Side-chain changes in a minibinder against a DUF7260 protein

The target is a DUF7260 domain-containing protein from the Haloarculaceae, possibly one domain of a longer chain. Its site combines several helices with a long, largely loop-like stretch, and mixes acidic, basic and hydrophobic surfaces. All structures here are computed, and each effect comes from comparing predicted interfaces, with nothing measured.

Target sequence: MIDTNVPATHYLQSFRQYVLSPVTTALEVVEREEAEVEAEAEAFDAFADAVEDIPTAGPQAWQPVSFHTPRQECKQLERVCDAYRETVMSVPHYDEVYGESLVENVMLELGEEMAEGLRTKQGGFTAPYKQALVRTARDTASERRRFFDTLADEADSLSDAKQSLSDLVVELDGMSVPQWYESTFTETLDGVVATRQAHLDRQESLPGENRTSLCSLLYDDEPWTFPVLTAATRVRDIIGTSDG

The starting binder, a 93-residue minibinder with three helices, is the initial running best: MSEGLSRYRKARYGGDDDEDEYPSSIVDAMRMQLRNQKRYLEGMAFDIAEKLREMDVDDDEDVEELAEMIADFAFRFREFLITRAWYLEEKSR

Here is the predicted structure of the unmutated complex.
């Protein structure tokens, strides 16, 4: 028996799984990020909704130094904090991905002025403060939805590449491919790679100030940066594109 | 607080100037991939060296683990070589 010298991972994996695993892994990463970012956007909108339902101190009868009692405004600010804990800080991945105190997260997500208002509770729950909390929460939810759209476009590109590579691998597996046909399969593969590259070129206009490519950001824990390129190199290796 | 690993935040706030280039062509993407593959191979070589220092030669599990690490290194190095061959071919067009 000769097969005992084949590495266990190679012997146990189908040829198709070997080629496609970088793309399958990339899809799992993107789909997790999609789910997390969507949950966060929904949470910030839910926070904004909850804050809208908290009544402000209202216009005081017009005592120059006497506002609401501090206890009533502290209770309203406590309700704001409770709403934040119950929405934004309650997404399933919060501790793993963020792990921040309420004040820290509010500072980073809504701004230092919003965080200071909740930390000290000295400014009260005024109509301008309420409006600012709602507006900034809605803004970050919208920004998260734009990132979600970028992730969804990446997932679509990966799915299209996966399908094209899968079709190519099935054709190769179903044929005895003479060496004189190898150029046809290489040209098809080059088309898949070019289509993927066109998608990546469109990503260079991502919103924000980030100079890092989306692939470098998403796949930073992987032994490759470009999942489709990696799959394509595996196909080229199997086809034996050398003219040798 | 110390832990903020959100990719959303990295996309919005992360990345210093000159951290990574955007790939403007397949040749650029191949070059970026080769750099990452080299970095990954460097880390694996370090882990292999550490395993060799700590390995008990009488422990079958230690020896088997080292053999797997070396096989993984060889696989990743072969992937680097194939990517490099393609990169050089494309670069010369």
């Amino acid at each position: 028996m000769i097969d005992t010298n084949v590495p266990a991972t190679h012997y146990l994996q189908s040829f198709r799984q070997y080629v496609l695993s970088p793309v399958t892994t990339a899809l799992e990463v993107v789909e997790r990020e999609e789910a997390e970012v969507e949950a966060e956007a929904e949470a910030f909108d839910a926070f904004a909704d909850a804050v809208e339902d908290i009544p402000t101190a209202g216009p005081q009868a017009w005592q120059p130094v006497s506002f609401h009692t501090p206890r009533q405004e502290c209770k309203q600010l406590e309700r704001v904090c409770d709403a934040y804990r119950e929405t934004v800080m309650s997404v399933p991945h919060y501790d793993e991905v963020y792990g921040e105190s309420l004040v820290e997260n509010v500072m980073l997500e809504l701004g230092e002025e919003m965080a200071e208002g909740l930390r000290t509770k000295q400014g009260g729950f005024t109509a301008p403060y309420k409006q600012a909390l709602v507006r900034t929460a809605r803004d970050t939810a919208s920004e998260r939805r734009r990132f979600f759209d970028t992730l969804a476009d990446e997932a679509d590109s990966l799915s299209d590449a996966k399908q094209s590579l899968s079709d190519l691998v099935v054709e190769l597996d179903g044929m005895s491919v003479p060496q004189w046909y190898e150029s046809t399969f290489t040209e098809t593969l080059d088309g898949v790679v070019a289509t993927r590259q066109a998608h990546l070129d469109r990503q260079e206009s991502l919103p924000g100030e980030n100079r890092t490519s989306l692939c470098s950001l998403l796949y930073d824990d992987e032994p490759w940066t470009f999942p489709v390129l990696t799959a394509a190199t595996r196909v080229r290796d199997i086809i034996g594109t050398s003219d040798g | 607080m110390s832990e903020g690993l959100s990719r959303y935040r990295k996309a919005r706030y992360g990345g210093d100037d000159d951290e990574d280039e955007y790939p403007s062509s397949i040749v650029d993407a191949m070059r970026m991939q080769l750099r990452n593959q080299k970095r990954y191979l460097e880390g694996m070589a370090f882990d292999i060296a550490e395993k060799l220092r700590e390995m008990d030669v009488d422990d079958d599990e230690d020896v088997e683990e080292l053999a797997e690490m070396i096989a993984d290194f060889a696989f990743r190095f072969r992937e680097f070589l194939i990517t490099r061959a393609w990169y050089l071919e494309e670069k010369s067009r």

The first candidate is E79S. In the binder's third helix, Glu79 hydrogen-bonds to target Tyr18 and forms a salt bridge with Arg234. The E79S variant is predicted to bind less strongly. Serine keeps no steady contact, presumably because it lacks both the reach and the charge.

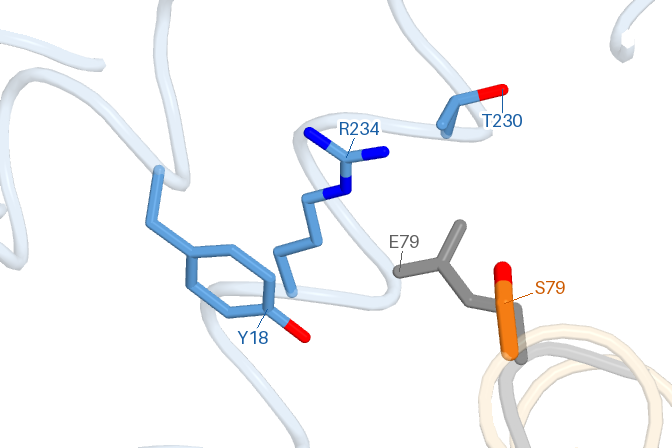
E79S near target Tyr18, Thr230 and Arg234, with the old side chain gray, the new one orange and target residues blue. Throughout, dashed lines are the polar contacts of just the one model drawn; only those that persist from model to model count as bonds in the text.

R12H replaces a first-helix arginine that pairs with target Glu143. If tested, it is expected to come out about level with the running best. Histidine rests against target Pro207 instead, so the salt bridge appears dispensable or compensated.

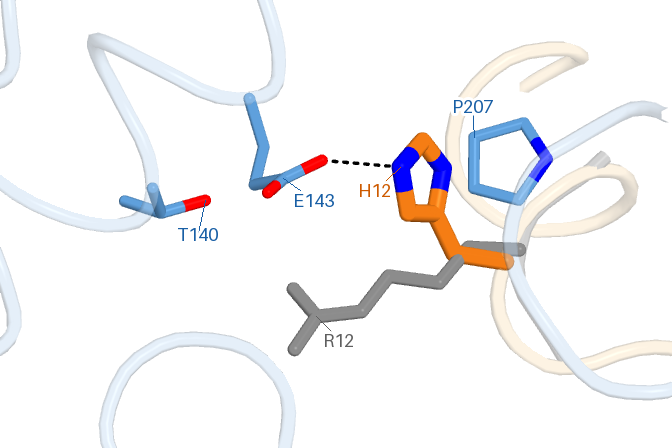
R12H near target Thr140, Glu143 and Pro207.

N36H alters the second helix, where Asn36 hydrogen-bonds to target Thr225. After this change, the binder is predicted to bind tighter. Histidine lies against target Asp220, Pro223 and Trp224 and hydrogen-bonds to the backbone of Glu222. Its ring seems to cover more of this loop while remaining polar. N36H is carried forward.

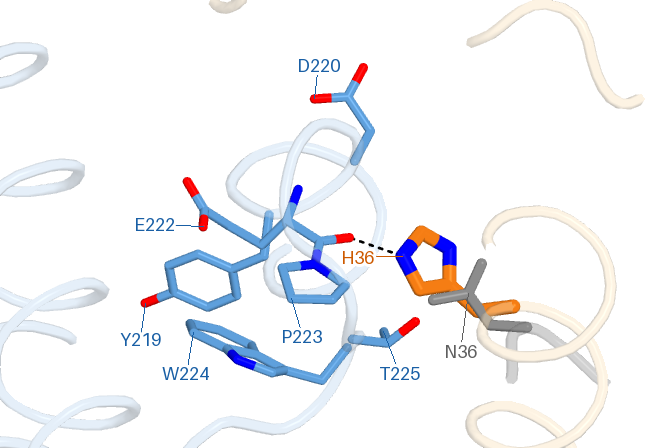
N36H beside target residues Tyr219, Asp220 and Glu222 to Thr225.

E19D shortens a binder loop residue that has no lasting target contact. It is predicted essentially to leave binding as it was. Aspartate only grazes target Arg211, consistent with a peripheral position.

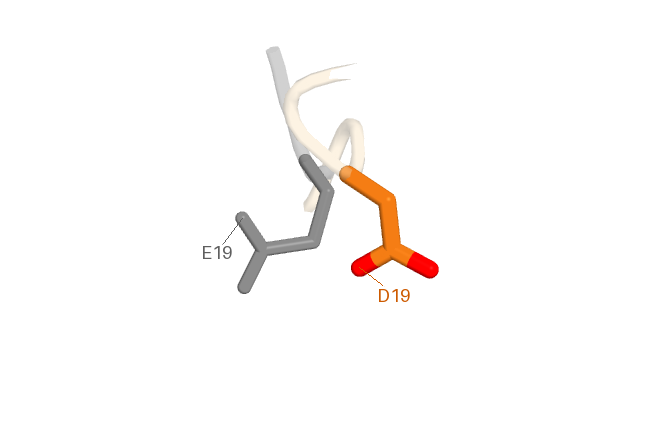
E19D, with no target residue near enough to draw.

Y8F removes the hydroxyl from first-helix Tyr8, which hydrogen-bonds to target Glu143 and packs against it, Arg144 and Phe147. The variant is expected to bind about as strongly. Phenylalanine preserves the packing, suggesting that the hydroxyl adds little. Binder Arg7 and Lys10 also lose their salt bridges to target Asp220 without evident cost.

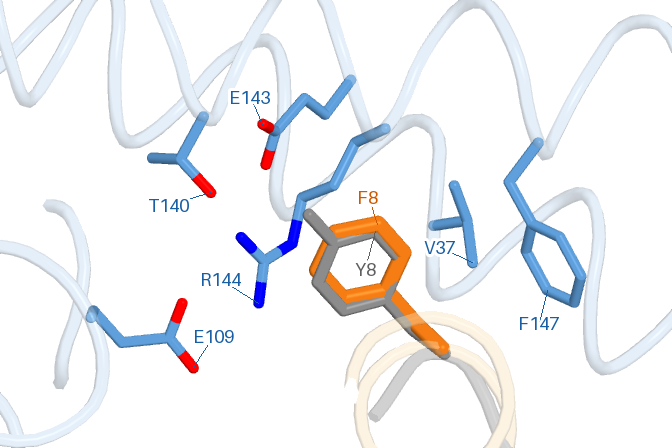
Y8F near target Glu143, Arg144 and Phe147.

The next candidate is R7D+E19M+E21R+I26R. First-helix Arg7 pairs with target Glu33, Asp220 and Asp221 and hydrogen-bonds to the backbone of Leu217 and Leu218. Binder Glu19 is free, Glu21 brushes the target loop around Ser213, and Ile26 touches target Val193. If tested, this combination is predicted to finish roughly level with the running best. The modelled pose shifts and Asp7 disengages, but Arg26 pairs with target Asp190, and binder Arg9 with target Glu33 and Glu40. These gains may offset the losses.

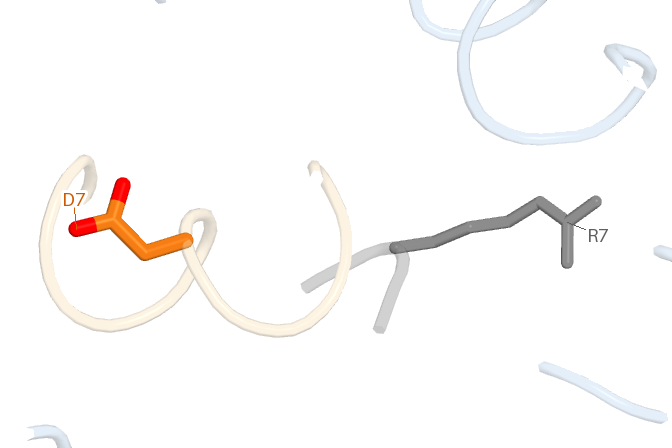
R7D, with the old binder laid onto the new pose and no target residue near enough to draw.

R12M+I26A+Q33Y+E79V involves all three helices. Binder Arg12 pairs with target Glu143, Ile26 touches Val193, and Glu79 engages Tyr18 and Arg234. Binder Gln33 sits against target Trp224 and Leu229, hydrogen-bonding to Thr230 and the backbone of Thr225 and Phe226. After these changes, the binder is expected to bind far more loosely. No reliable pose emerges, and the loss cannot be assigned to one change, although removing Glu79 was already unfavorable alone.

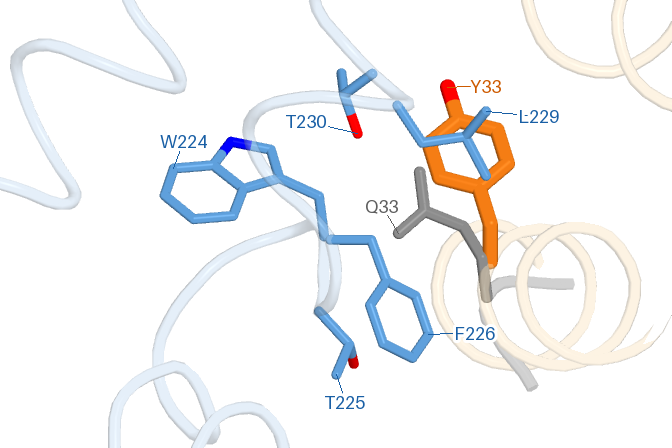
Q33Y near target Trp224, Thr225, Phe226, Leu229 and Thr230.

R7K keeps a positive charge where arginine meets target Glu33, Leu217, Leu218, Asp220 and Asp221. Its expected effect is to leave binding much as it was. Lysine still touches Glu33 and bonds to the Leu217 backbone but forms no salt bridges, which suggests that arginine's network is not essential.

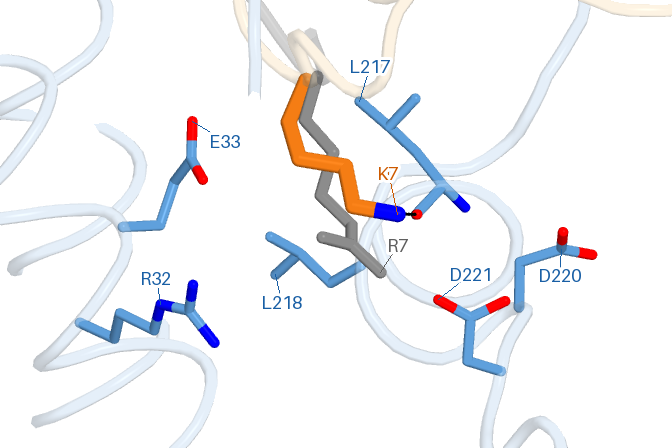
R7K near target Glu33, Leu217, Leu218, Asp220 and Asp221.

A11Y enlarges a first-helix alanine that touches target Phe147. The variant is predicted to bind with similar strength. Tyrosine meets the same phenylalanine and finds no further partner, so its bulk seems tolerated but unused.

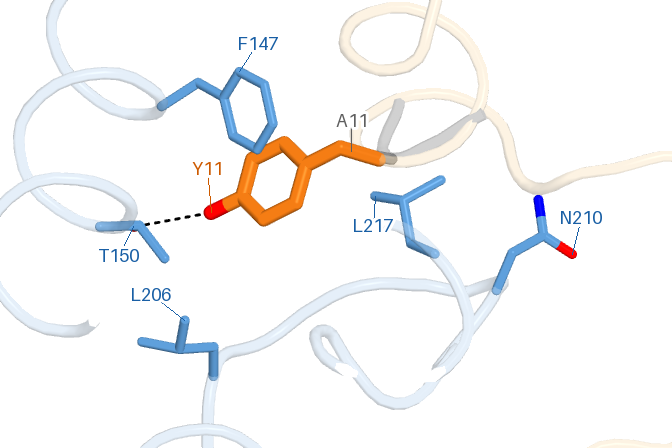
A11Y near target Phe147, Leu206 and Leu217.

K10Q neutralizes the neighboring lysine, which lies against target Leu217 and pairs with Asp220. In a test, it would be expected roughly to match the running best. Glutamine keeps only the leucine contact, and binder Arg7 also loses its pairing with Asp220, again implying that this acid contributes little through salt bridges.

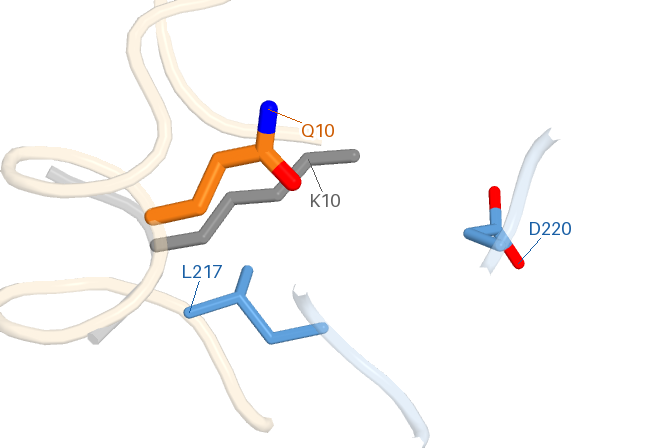
K10Q beside target Leu217 and Asp220.

In Y8Q+E19L+S25R+H36L, the outgoing Tyr8 covers target Glu143, Arg144 and Phe147, Glu19 is free, Ser25 skims target Gln197, and His36 holds the loop around target Pro223. With these changes, the binder is predicted to bind much more loosely. The complex cannot be modelled with confidence. Losing either ring is a plausible cause, but neither loss is isolated.

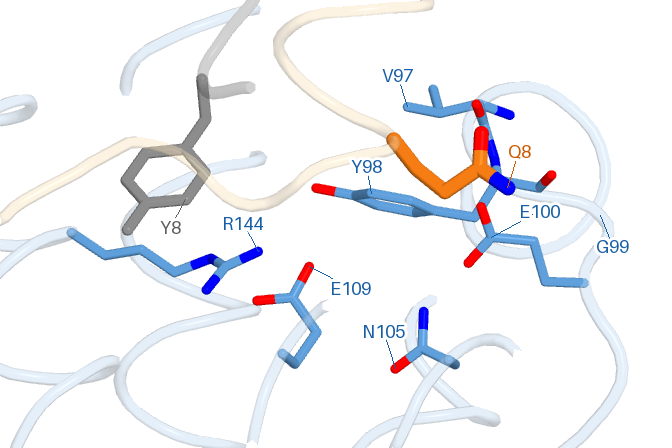
Y8Q near target Tyr98, Glu109 and Arg144, with the variant laid onto the earlier design's pose.

Q33R changes only the second-helix glutamine that hydrogen-bonds to target Thr225, Phe226 and Thr230. It is predicted to reduce binding sharply. No dependable pose results. Arginine is longer and charged and has no side-chain acceptor, so it probably cannot reproduce the amide's fit.

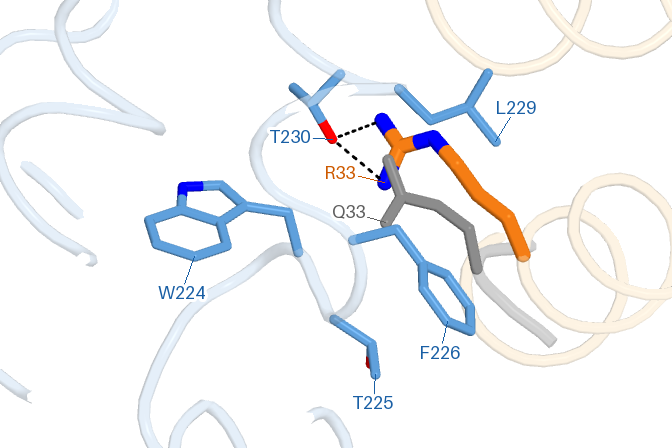
Q33R near target Trp224, Thr225, Phe226, Leu229 and Thr230.

D20Q+M30I+Y40V+W86I follows. Binder Asp20 has no steady partner, Met30 touches target Leu229, and Tyr40 lies on Glu222 and Pro223. Third-helix Trp86 spans target Leu229, Ala232, Thr233 and Arg236. This variant is expected to bind far less strongly. Ile30 keeps its contact, but Val40 reaches only Pro223 and Ile86 only Thr233, while binder Glu89 loses its salt bridge to Arg236. The smaller side chains may leave too much surface uncovered, though their separate effects are unknown.

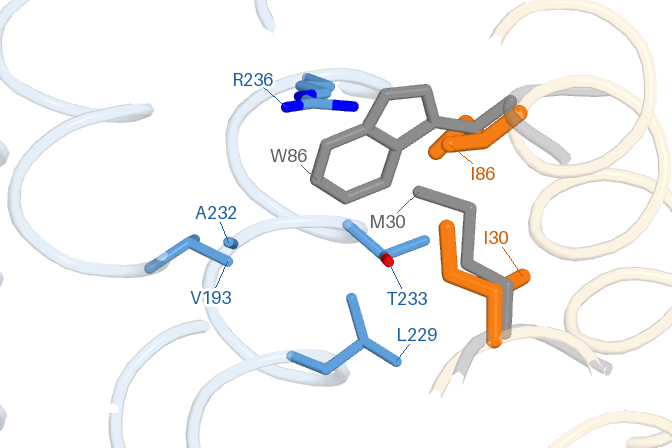
W86I and M30I near target Leu229, Ala232, Thr233 and Arg236.

R7K+D20K+A29S+R76Y again replaces Arg7, with its salt bridges, and the unengaged Asp20. Binder Ala29 touches target Phe226, while Arg76 rests on target Pro223, close to the like-charged Arg234. If tested, this candidate is predicted to come out ahead of the running best. Ser29 adds a hydrogen bond to target Gln197, and Tyr76 keeps the proline contact without the repulsion. Lys7 reaches target Phe147, and Lys20 grazes Thr212. Since R7K alone made little difference, the gain may lie in the other changes or in their combination. All four are carried forward.

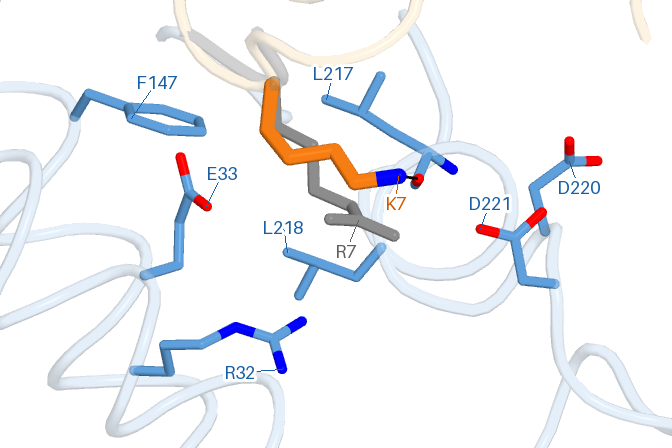
R7K near target Glu33, Phe147, Leu217 and Asp220.

Q33S shortens the glutamine lodged between target Trp224 and Leu229. After this change, the binder is expected to bind more loosely. Serine makes only glancing contact with target Phe226 and Leu229, and the hydrogen bonds disappear. Taken with Q33R, this suggests that the position needs glutamine's particular length and polarity.

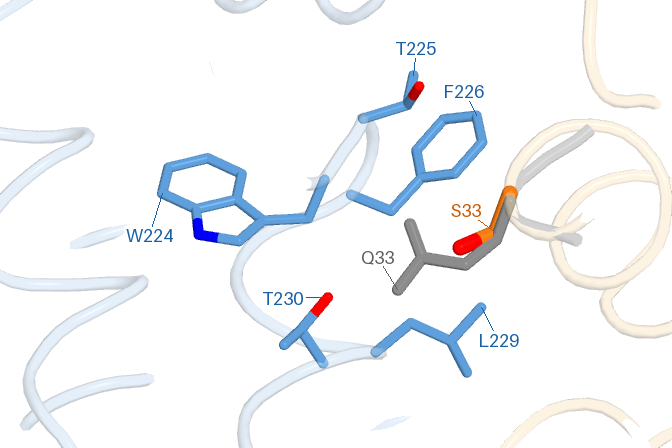
Q33S near target Trp224, Thr225, Phe226, Leu229 and Thr230.

In S2G+K20L+R78K+E89P, the binder's loop residues Ser2 and Lys20 brush target Glu100 and Thr212, while third-helix Arg78 and Glu89 pair with target Asp237 and Arg236, respectively. The predicted result is binding much as before. Gly2 makes a backbone hydrogen bond with target Tyr98, Lys78 preserves its salt bridge, and Leu20 and Pro89 have no steady partners. The Arg236 pairing thus seems expendable, at least in this combination.

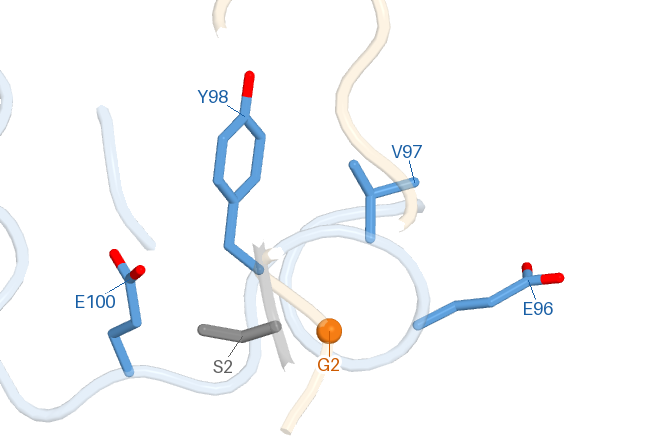
S2G near target Glu96, Val97, Tyr98 and Glu100.

K7R+S29L+M30L+W86F alters Lys7, which touches target Glu33, Phe147 and Leu217, and Ser29, which bonds to Gln197. It also replaces Met30, against target Leu229, and Trp86, spanning Leu229 to Arg236. The variant is predicted to bind less strongly. Arg7 regains its salt bridges and Leu30 keeps its contact, but Leu29 trades a hydrogen bond for packing and Phe86 touches only Arg236. Either of the latter changes could explain the decline.

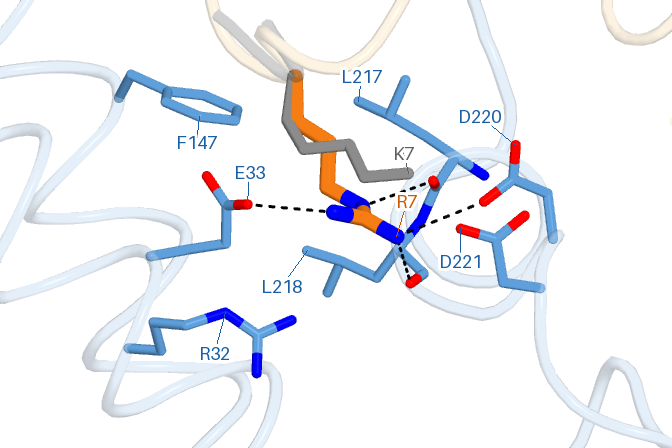
K7R near target Glu33, Phe147, Leu217 and Asp220.

The best design overall is R7K+D20K+A29S+N36H+R76Y, which has a confidently modelled interface and is predicted to bind more strongly than the start: MSEGLSKYRKARYGGDDDEKEYPSSIVDSMRMQLRHQKRYLEGMAFDIAEKLREMDVDDDEDVEELAEMIADFAFYFREFLITRAWYLEEKSR

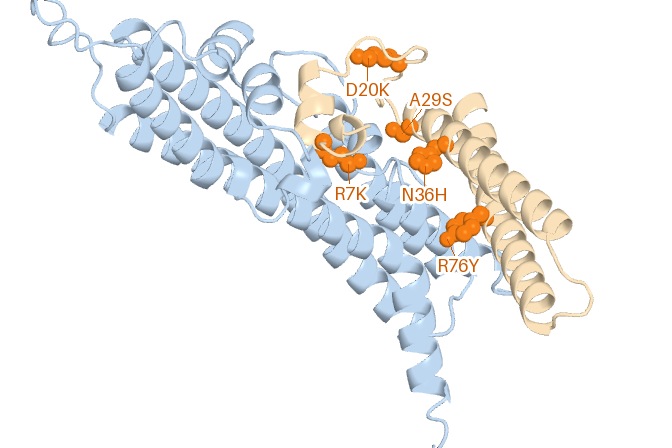
The final complex, with the target pale blue, the binder pale orange and side chains that differ from the start as orange spheres.

The predictions favor a binder whose second helix fits closely against the target from Asp220 to Thr230. The clearest preferences are glutamine at binder position 33, bonding to the loop backbone, and histidine at 36, combining packing with hydrogen bonding. In the third helix, they favor an acid at 79 facing target Arg234. Evidence from combined changes also supports a small hydrogen-bonding residue at 29, an uncharged aromatic at 76, and retaining Trp86 and the rings at 8 and 40.

Binder positions 7, 10, 11, 12 and 19 appear more permissive, and the first-helix salt bridges that were removed carry little predicted benefit. The changes to avoid are lengthening or shortening Gln33, removing the acid at 79 and, less certainly, shrinking the aromatic side chains or placing a positive charge near target Arg234.